A nanobody against a MoaD/ThiS family protein

The surface this nanobody covers, on a MoaD/ThiS family protein from a Nitrospirota bacterium, consists mostly of strands bearing hydrophobic side chains, bordered by polar and acidic loops.

The target sequence is: MSVIVLIPAVFQNITGYKEKIECSSGSILDIINQLEGAFPGISEKLVEHGNIKKFINIYINDKDIRFLSRQNTVAKDGDIIMIIPAVSEG

The starting nanobody is: DVQLVESGGGLVQPGGSLRLSCAASESIFSNNIMAWYRQGPGEQRELVAVILRIGITWYADSVKGRFTISRDNAKNMVYLLMSNLRPEDTAVYYCNRNRSGPWGQGTQVTVSS

Predicted starting complex, target first:
Amino acid sequence: MSVIVLIPAVFQNITGYKEKIECSSGSILDIINQLEGAFPGISEKLVEHGNIKKFINIYINDKDIRFLSRQNTVAKDGDIIMIIPAVSEG
Amino acid sequence: DVQLVESGGGLVQPGGSLRLSCAASESIFSNNIMAWYRQGPGEQRELVAVILRIGITWYADSVKGRFTISRDNAKNMVYLLMSNLRPEDTAVYYCNRNRSGPWGQGTQVTVSS
């Protein structure tokens, strides 16, 4: 039971330069917690007070989670999750 | 009914170029992410490139700058333009909407002098 999370380049220093991370299926928030458990520091780049940060877009396959259940949207086995920062500040 | 048909593979020299094509059934293609995967000898199938219906793309670091994924939504076609090919790009290439089946037979790309 797994999903693949595609990590944007700007966060790969936190994931040990891994561009793809396999996680167990579950809500987006569950998946972010799994990422934080493996790679401390990544959740603070993605969430604030339990909500996805405004400049972070997350897609499950072809669907933007903002038009679904946001951080509570459930990803299923085989899904590809894409994390896209809207603006990269130097 | 054939759901996914990959084509365009072949034998090329290092530094060469190929353009792969994928014809997908509407049920696979419509309103879906599309992606290219590859499987080298003795290896597991790996994700190479992704394109969303709206045109957002992702590339594996190993191919970034050399490969370009594109899609023609009117024709249910996905393409992979491969440039500056290396021997390590040798693999059977597959297209699909995500990691769930069904899979096509793939198209062989061999990069060798």
């Amino acid at each position: 039971m797994s999903v693949i999370v595609l990590i944007p380049a700007v966060f790969q220093n936190i994931t040990g330069y891994k561009e793809k991370i396999e996680c167990s299926s579950g809500s987006i928030l569950d998946i972010i917690n799994q990422l934080e458990g493996a790679f401390p520091g990544i959740s603070e780049k993605l969430v604030e007070h339990g909500n996805i940060k405004k400049f972070i877009n997350i897609y499950i396959n072809d669907k933007d989670i903002r038009f679904l259940s946001r951080q509570n949207t459930v990803a299923k086995d085989g899904d590809i999750i894409m994390i896209i920062p809207a603006v990269s500040e130097g | 009914d054939v759901q996914l048909v990959e084509s365009g593979g072949g034998l090329v020299q290092p530094g060469g170029s190929l353009r792969l094509s994928c014809a997908a059934s509407e049920s696979i293609f419509s309103n879906n992410i599309m992606a290219w995967y590859r499987q080298g000898p003795g290896e597991q199938r790996e994700l190479v490139a992704v394109i969303l219906r709206i045109g957002i793309t992702w590339y594996a670091d190993s191919v970034k700058g050399r490969f370009t994924i594109s899609r023609d939504n009117a024709k249910n076609m996905v393409y992979l333009l491969m440039s500056n090919l290396r021997p390590e790009d040798t693999a059977v290439y597959y297209c699909n909407r995500n990691r769930s089946g069904p899979w096509g037979q793939g198209t062989q790309v061999t990069v060798s002098s």

CDR2 and nearby framework residues supply most of the contacts, with help from CDR1 and CDR3. All structures and outcomes here are computed predictions, plausible but untested by experiment. Each design makes substitutions in the template, the best nanobody so far, and is compared with it. Numbering runs sequentially along each chain.

The first design changes N to M at position 31, L to P at 52 and I to T at 56. N31 grazes target D62, L52 rests on target Y59, D62 and M82, and I56 meets target Y59 and I84. Swapping these in is predicted to leave a far weaker binder, with no reliable placement on the target. Proline may distort CDR2 while threonine thins its hydrophobic contact.

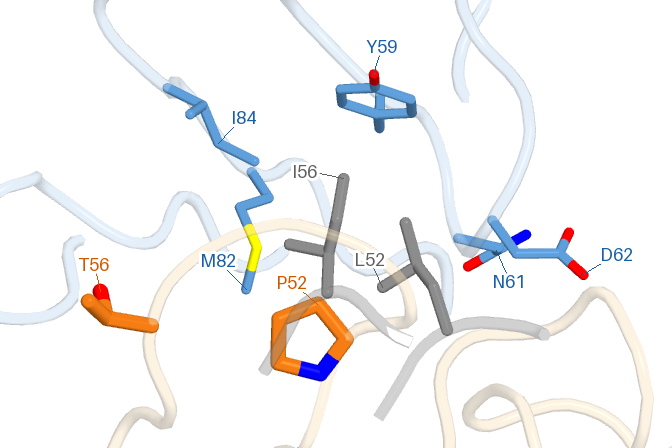
L to P at position 52 and I to T at 56, with old side chains gray, new ones orange and target residues, including Y59, M82 and I84, blue. Throughout, dashed lines are the polar contacts of just the one model drawn; some don't hold up in repeat predictions, and the text doesn't count them.

Next come I to H at position 33 and I to R at 54. I33 lies against target N61 and I80, and I54 against target Y59. As a result of the pair, predicted affinity decreases sharply. H33 keeps both neighbours and R54 finds no lasting partner, a modest change that hardly explains so large a loss.

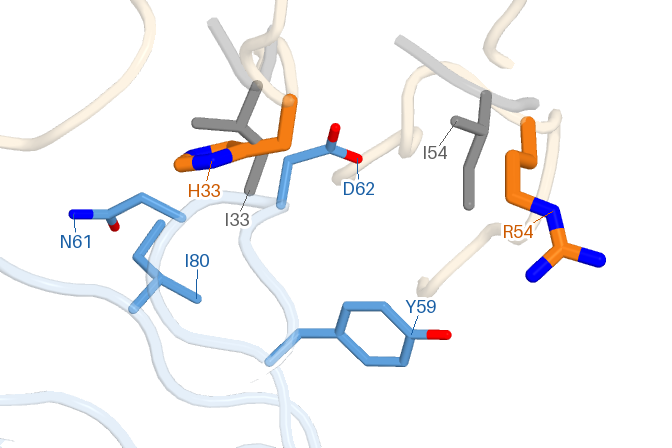
I to H at position 33 and I to R at 54, with target Y59, N61, D62 and I80.

Another design substitutes N to K at position 32, which brushes target D62, and W to L at 58, which covers target L6, E19 and K20. The computed verdict is a large loss, and no dependable pose emerges. Leucine probably cannot span what the broad indole ring covers, though the lysine may share the blame.

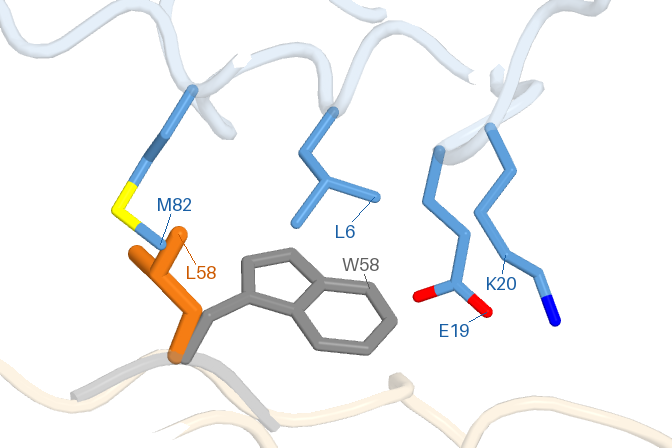
W to L at position 58, overlaid on the template's pose, with target L6, E19 and K20.

The fourth design changes R to Y at position 53 and R to V at 99. R53 makes a salt bridge and a backbone hydrogen bond to target D62, while R99 bonds to the backbone of target S2 and touches target I4 and G78. For this binder, the pair is expected to hinder binding. Y53 keeps only the backbone bond, and V99 trades the S2 bond for a backbone bond to G78 and contact with target I80. Binder E46 gains a salt bridge to target K20, but binder L47 leaves I80. The gains apparently fall short of the losses.

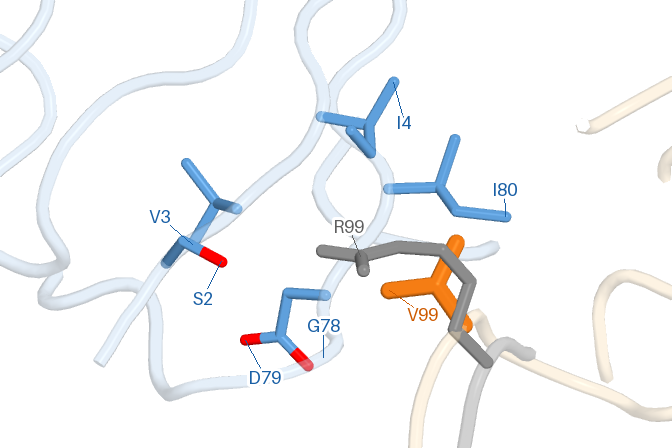
R to V at position 99, with target S2, I4, G78 and I80.

The next combines N to T at position 31, I to A at 33 and N to G at 98. N31 and N98 only skim the target, whereas I33 contacts target N61 and I80. In predicted binding, the advantage lies heavily with the template. The variant has no settled pose, perhaps because alanine fills less space and glycine loosens CDR3.

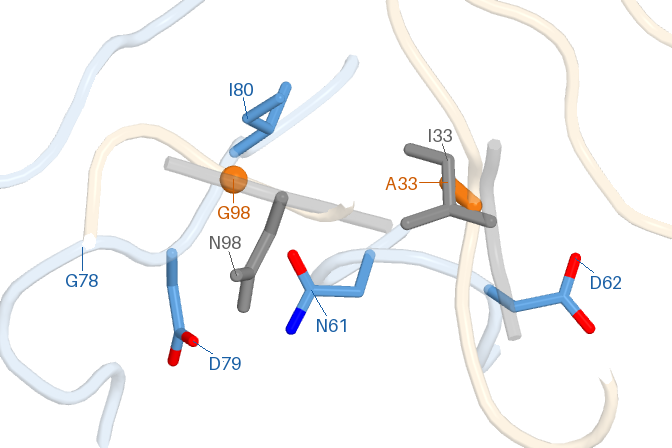
I to A at position 33 and N to G at 98, with target N61, G78 and I80.

The sixth design makes I to V at position 33, I to E at 54 and S to P at 100. Besides I33, this replaces a contact with target Y59 and a light touch on target D77 and G78. It is likely a severe setback, and its placement is uncertain. Glutamate may be unwelcome near acidic target D62, and proline may strain CDR3.

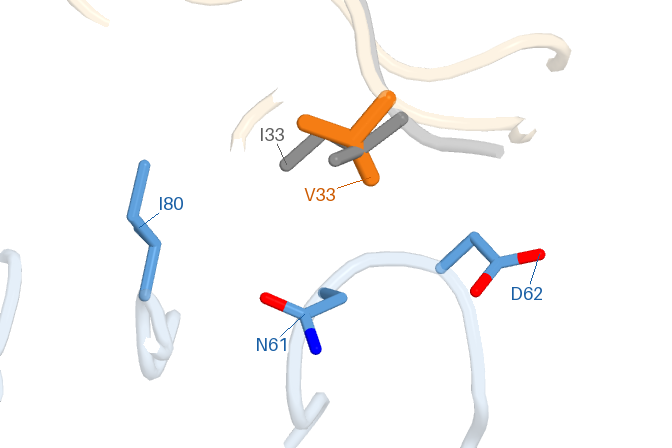
I to V at position 33, with target N61, D62 and I80.

A related design uses I to T at position 33 and I to A at 54, replacing side chains that meet target N61, I80 and Y59. The exchange is predicted to leave a much weaker binder, without a credible pose. Shrinking both side chains at once plausibly removes too much packing.

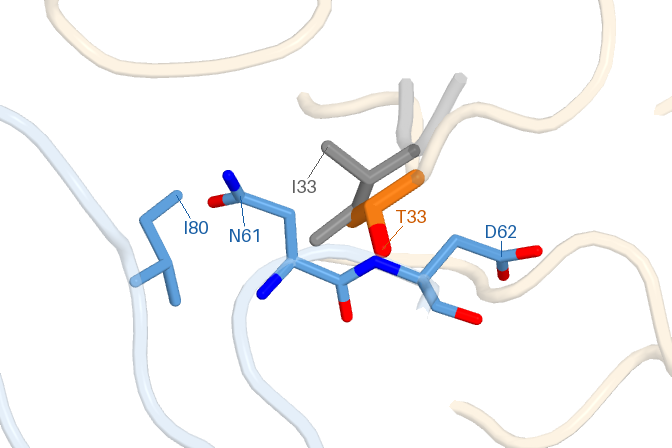
I to T at position 33, beside target N61, D62 and I80.

The eighth design changes W to N at position 58 and N to Y at 98. W58 spans target L6, E19 and K20, and N98 skirts target N61 and G78 through I80. As a result, computed affinity falls steeply and no clear pose remains. Losing the indole is a likely cause, although tyrosine could also crowd the interface.

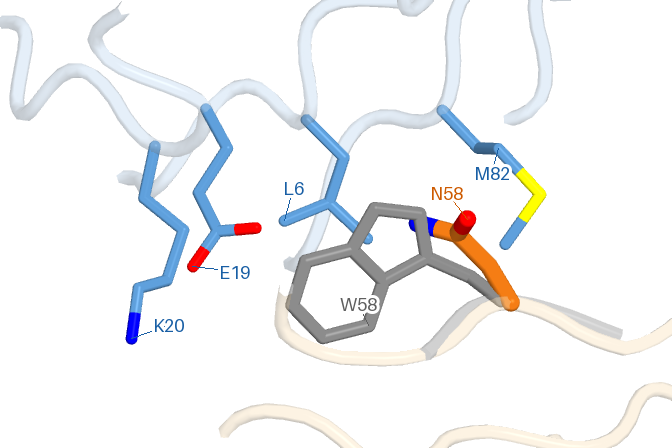
W to N at position 58, overlaid on the template's pose, with target L6, E19 and K20.

Next are I to M at position 56, which touches target Y59 and I84, and R to N at 99, which reaches target S2, I4 and G78. The predicted verdict is a loss. M56 holds only I84, and N99 exchanges the S2 bond for a backbone bond to G78. Binder E46 pairs with target K20, but binder V50 and I54 lose their contacts, suggesting that CDR2 sits less snugly.

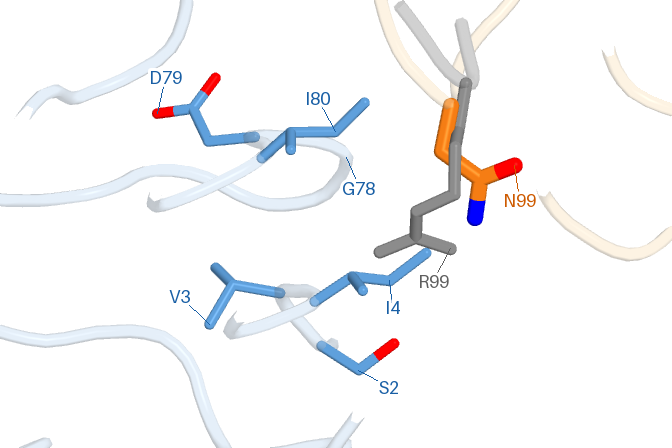
R to N at position 99, with target S2, I4 and G78.

The tenth design makes L to N at position 52, R to Q at 99 and S to R at 100. L52 covers target Y59, D62 and M82, R99 engages target S2, I4 and G78, and S100 grazes target D77 and G78. These substitutions are expected to hinder binding greatly, and no firm pose is found. Polar asparagine may be a poor match for Y59 and M82, though its effect is not isolated.

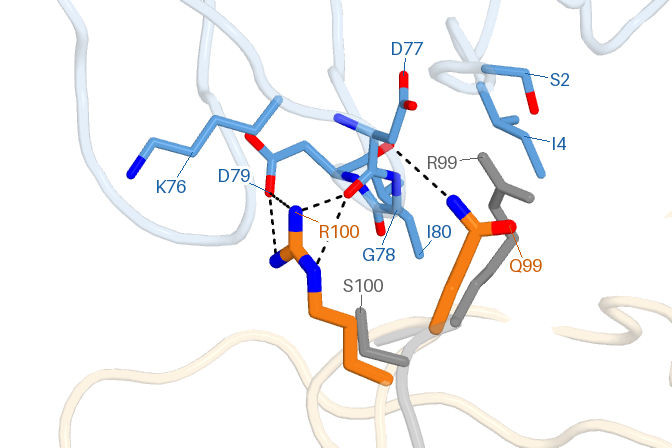
R to Q at position 99 and S to R at 100, with target S2, I4, D77 and G78.

The next pairs R to Y at position 53 with I to K at 54, where the template has its salt bridge to target D62 and a contact with target Y59. The predicted advantage goes to the variant, which becomes the template. Y53 retains the backbone bond to D62, and K54 has no stable partner. The contacts do not explain the gain, but they suggest that neither lost interaction is essential.

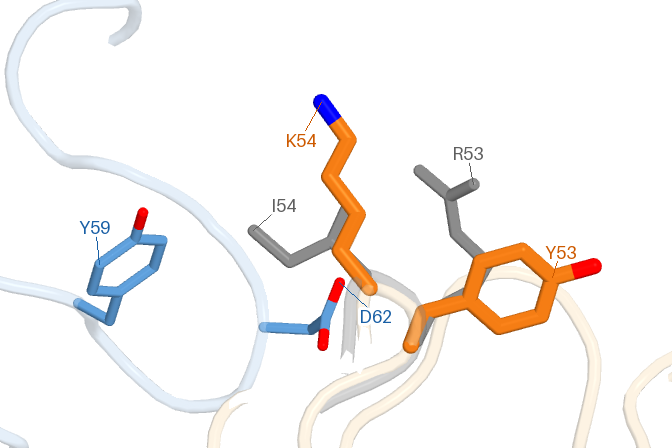
R to Y at position 53 and I to K at 54, with target Y59 and D62.

The twelfth design changes I to H at position 33, Y to S at 53 and S to N at 100. I33 now touches target N61, D62 and I80, Y53 bonds to D62 through its own backbone, and S100 brushes target D77 and G78. This is likely an improvement, and all three substitutions are carried forward. H33 leaves I80 but makes a backbone bond to D62, S53 adds a side-chain bond to D62, and N100 bonds to the backbone of D77. Binder E46 pairs with target K20 and binder N98 settles against G78, while binder R99 loses a backbone bond there. Richer hydrogen bonding to the acidic loops probably helps. Since H33 also appears in the second design, its value may depend on its neighbours.

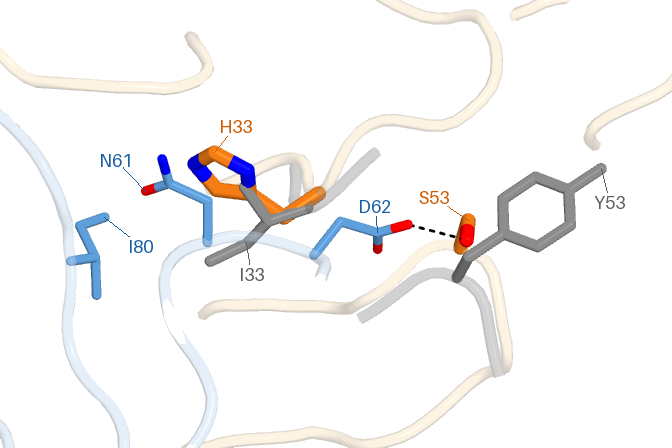
I to H at position 33 and Y to S at 53, with target N61, D62 and I80.

Then come N to H at position 31, N to Y at 98 and R to E at 99. N31 skims target D62, N98 rests on target G78, and R99 now has a salt bridge to target E22 alongside its contacts with target S2 and I4. Swapping these in is predicted to give a far weaker binder, with no trustworthy pose. Glutamate would likely repel E22, and tyrosine may again be too bulky.

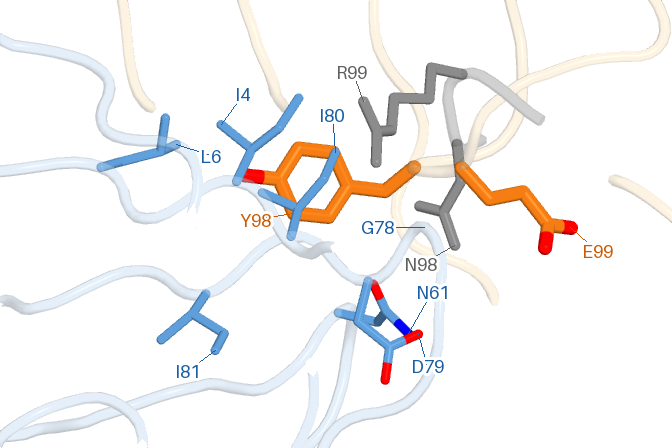
N to Y at position 98 and R to E at 99, overlaid on the template's pose, with target I4, N61 and G78.

The fourteenth design substitutes T to I at position 57 and G to S at 101, where neither residue steadily touches the target. As a result, predicted affinity increases, and both join the template. The new residues make no steady contact either, so any benefit is presumably indirect, perhaps through loop shape.

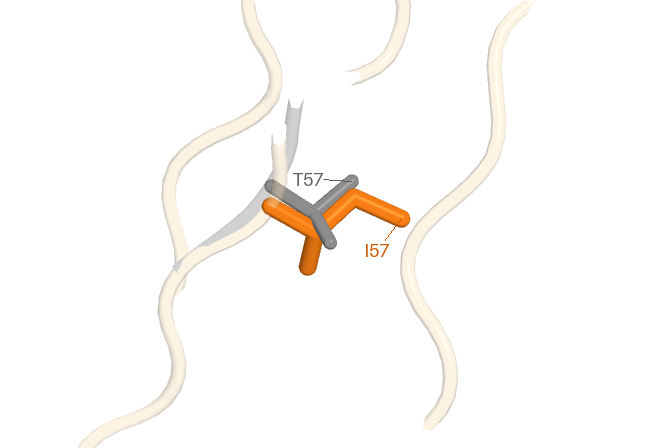
T to I at position 57, with no target residue near enough to draw.

The next changes H to A at position 33, which contacts target N61 and D62, and I to F at 56, which contacts target Y59 and I84. The computed verdict is a large loss. Both positions keep their partners, and binder V50 and K54 gain contacts. However, binder E46 and L47 lose their bonds to target K20, and L47 leaves target I80. The altered side-chain sizes may tilt the framework away.

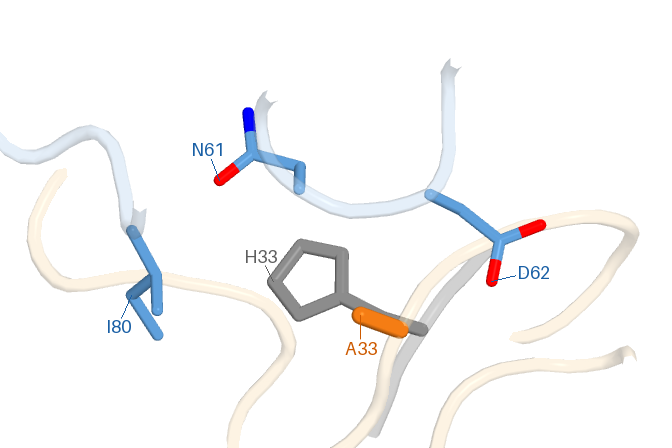
H to A at position 33, with target N61, D62 and I80.

Another design makes N to L at position 32, V to F at 50 and I to L at 56. N32 grazes target D62, V50 touches target M82, and I56 meets target Y59 and I84. For this binder, the set is predicted to hinder binding severely. L32 stays marginal, F50 reaches additionally to target N61 and I80, and L56 shifts from I84 to M82. Binder N100 gains a bond to target D77, but binder H33 and N98 lose theirs to D62 and N61. The larger ring may wedge these polar partners apart.

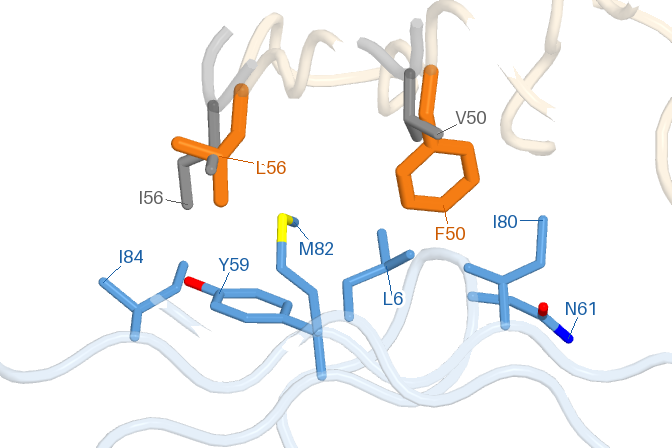
V to F at position 50 and I to L at 56, with target Y59, N61, I80, M82 and I84.

The seventeenth design changes V to I at position 50, against target M82, and N to I at 100, bonded to the backbone of target D77. The template holds a wide predicted advantage. I50 moves to target I80, and I100 gives up the bond to touch target M1. Binder H33, I56 and N98 lose interactions with target D62, I84 and N61 respectively. Crowding at position 50, the missing bond, or both may be responsible.

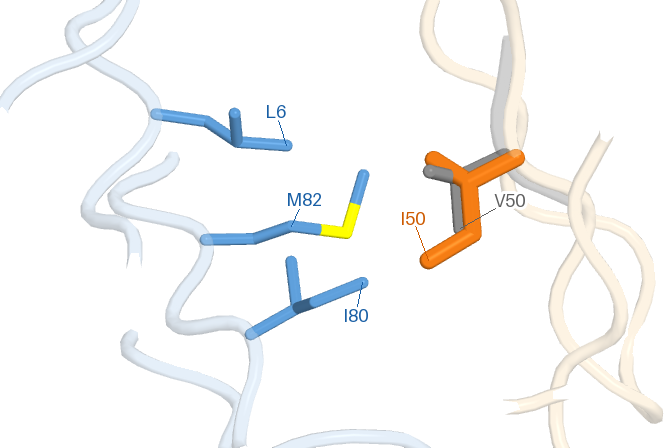
V to I at position 50, with target L6, I80 and M82.

The best overall is the fourteenth design, which carries H33, S53, K54, I57, N100 and S101. It has a confidently modelled interface and is predicted to bind far better than the starting nanobody.

Its sequence is: DVQLVESGGGLVQPGGSLRLSCAASESIFSNNHMAWYRQGPGEQRELVAVILSKGIIWYADSVKGRFTISRDNAKNMVYLLMSNLRPEDTAVYYCNRNRNSPWGQGTQVTVSS

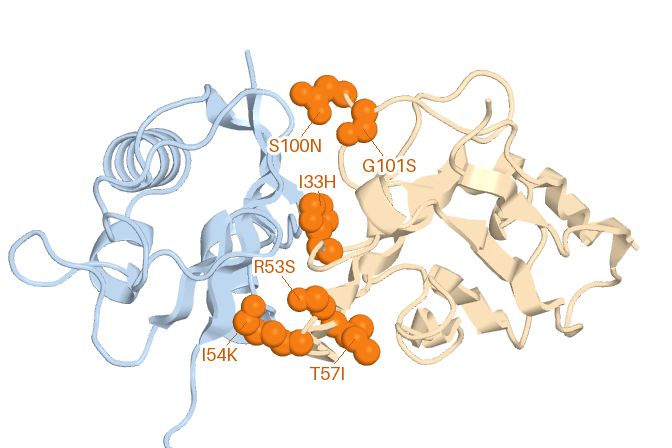
The whole final complex, with the target pale blue, the binder pale orange and side chains that differ from the start as orange spheres.

Against this target, the predictions favor a closely fitted hydrophobic centre. Binder L47 and W58 cover target L6, while compact aliphatic side chains at binder positions 50, 52 and 56 cover target M82, Y59 and I84. Around that centre they favor polar partners: H33 and S53 for target D62, N98 for target N61, N100 for target D77, E46 for target K20, and R99 for target S2 and E22. Position 54 need not be hydrophobic.

Because substitutions always come in groups, the cautions about single positions are inferences. The predictions disfavor designs that replace L52, I56, W58, N98 or R99, enlarge V50, or put a small side chain at position 33. Extra hydrophobic contact does not appear to pay when it displaces the surrounding hydrogen bonds.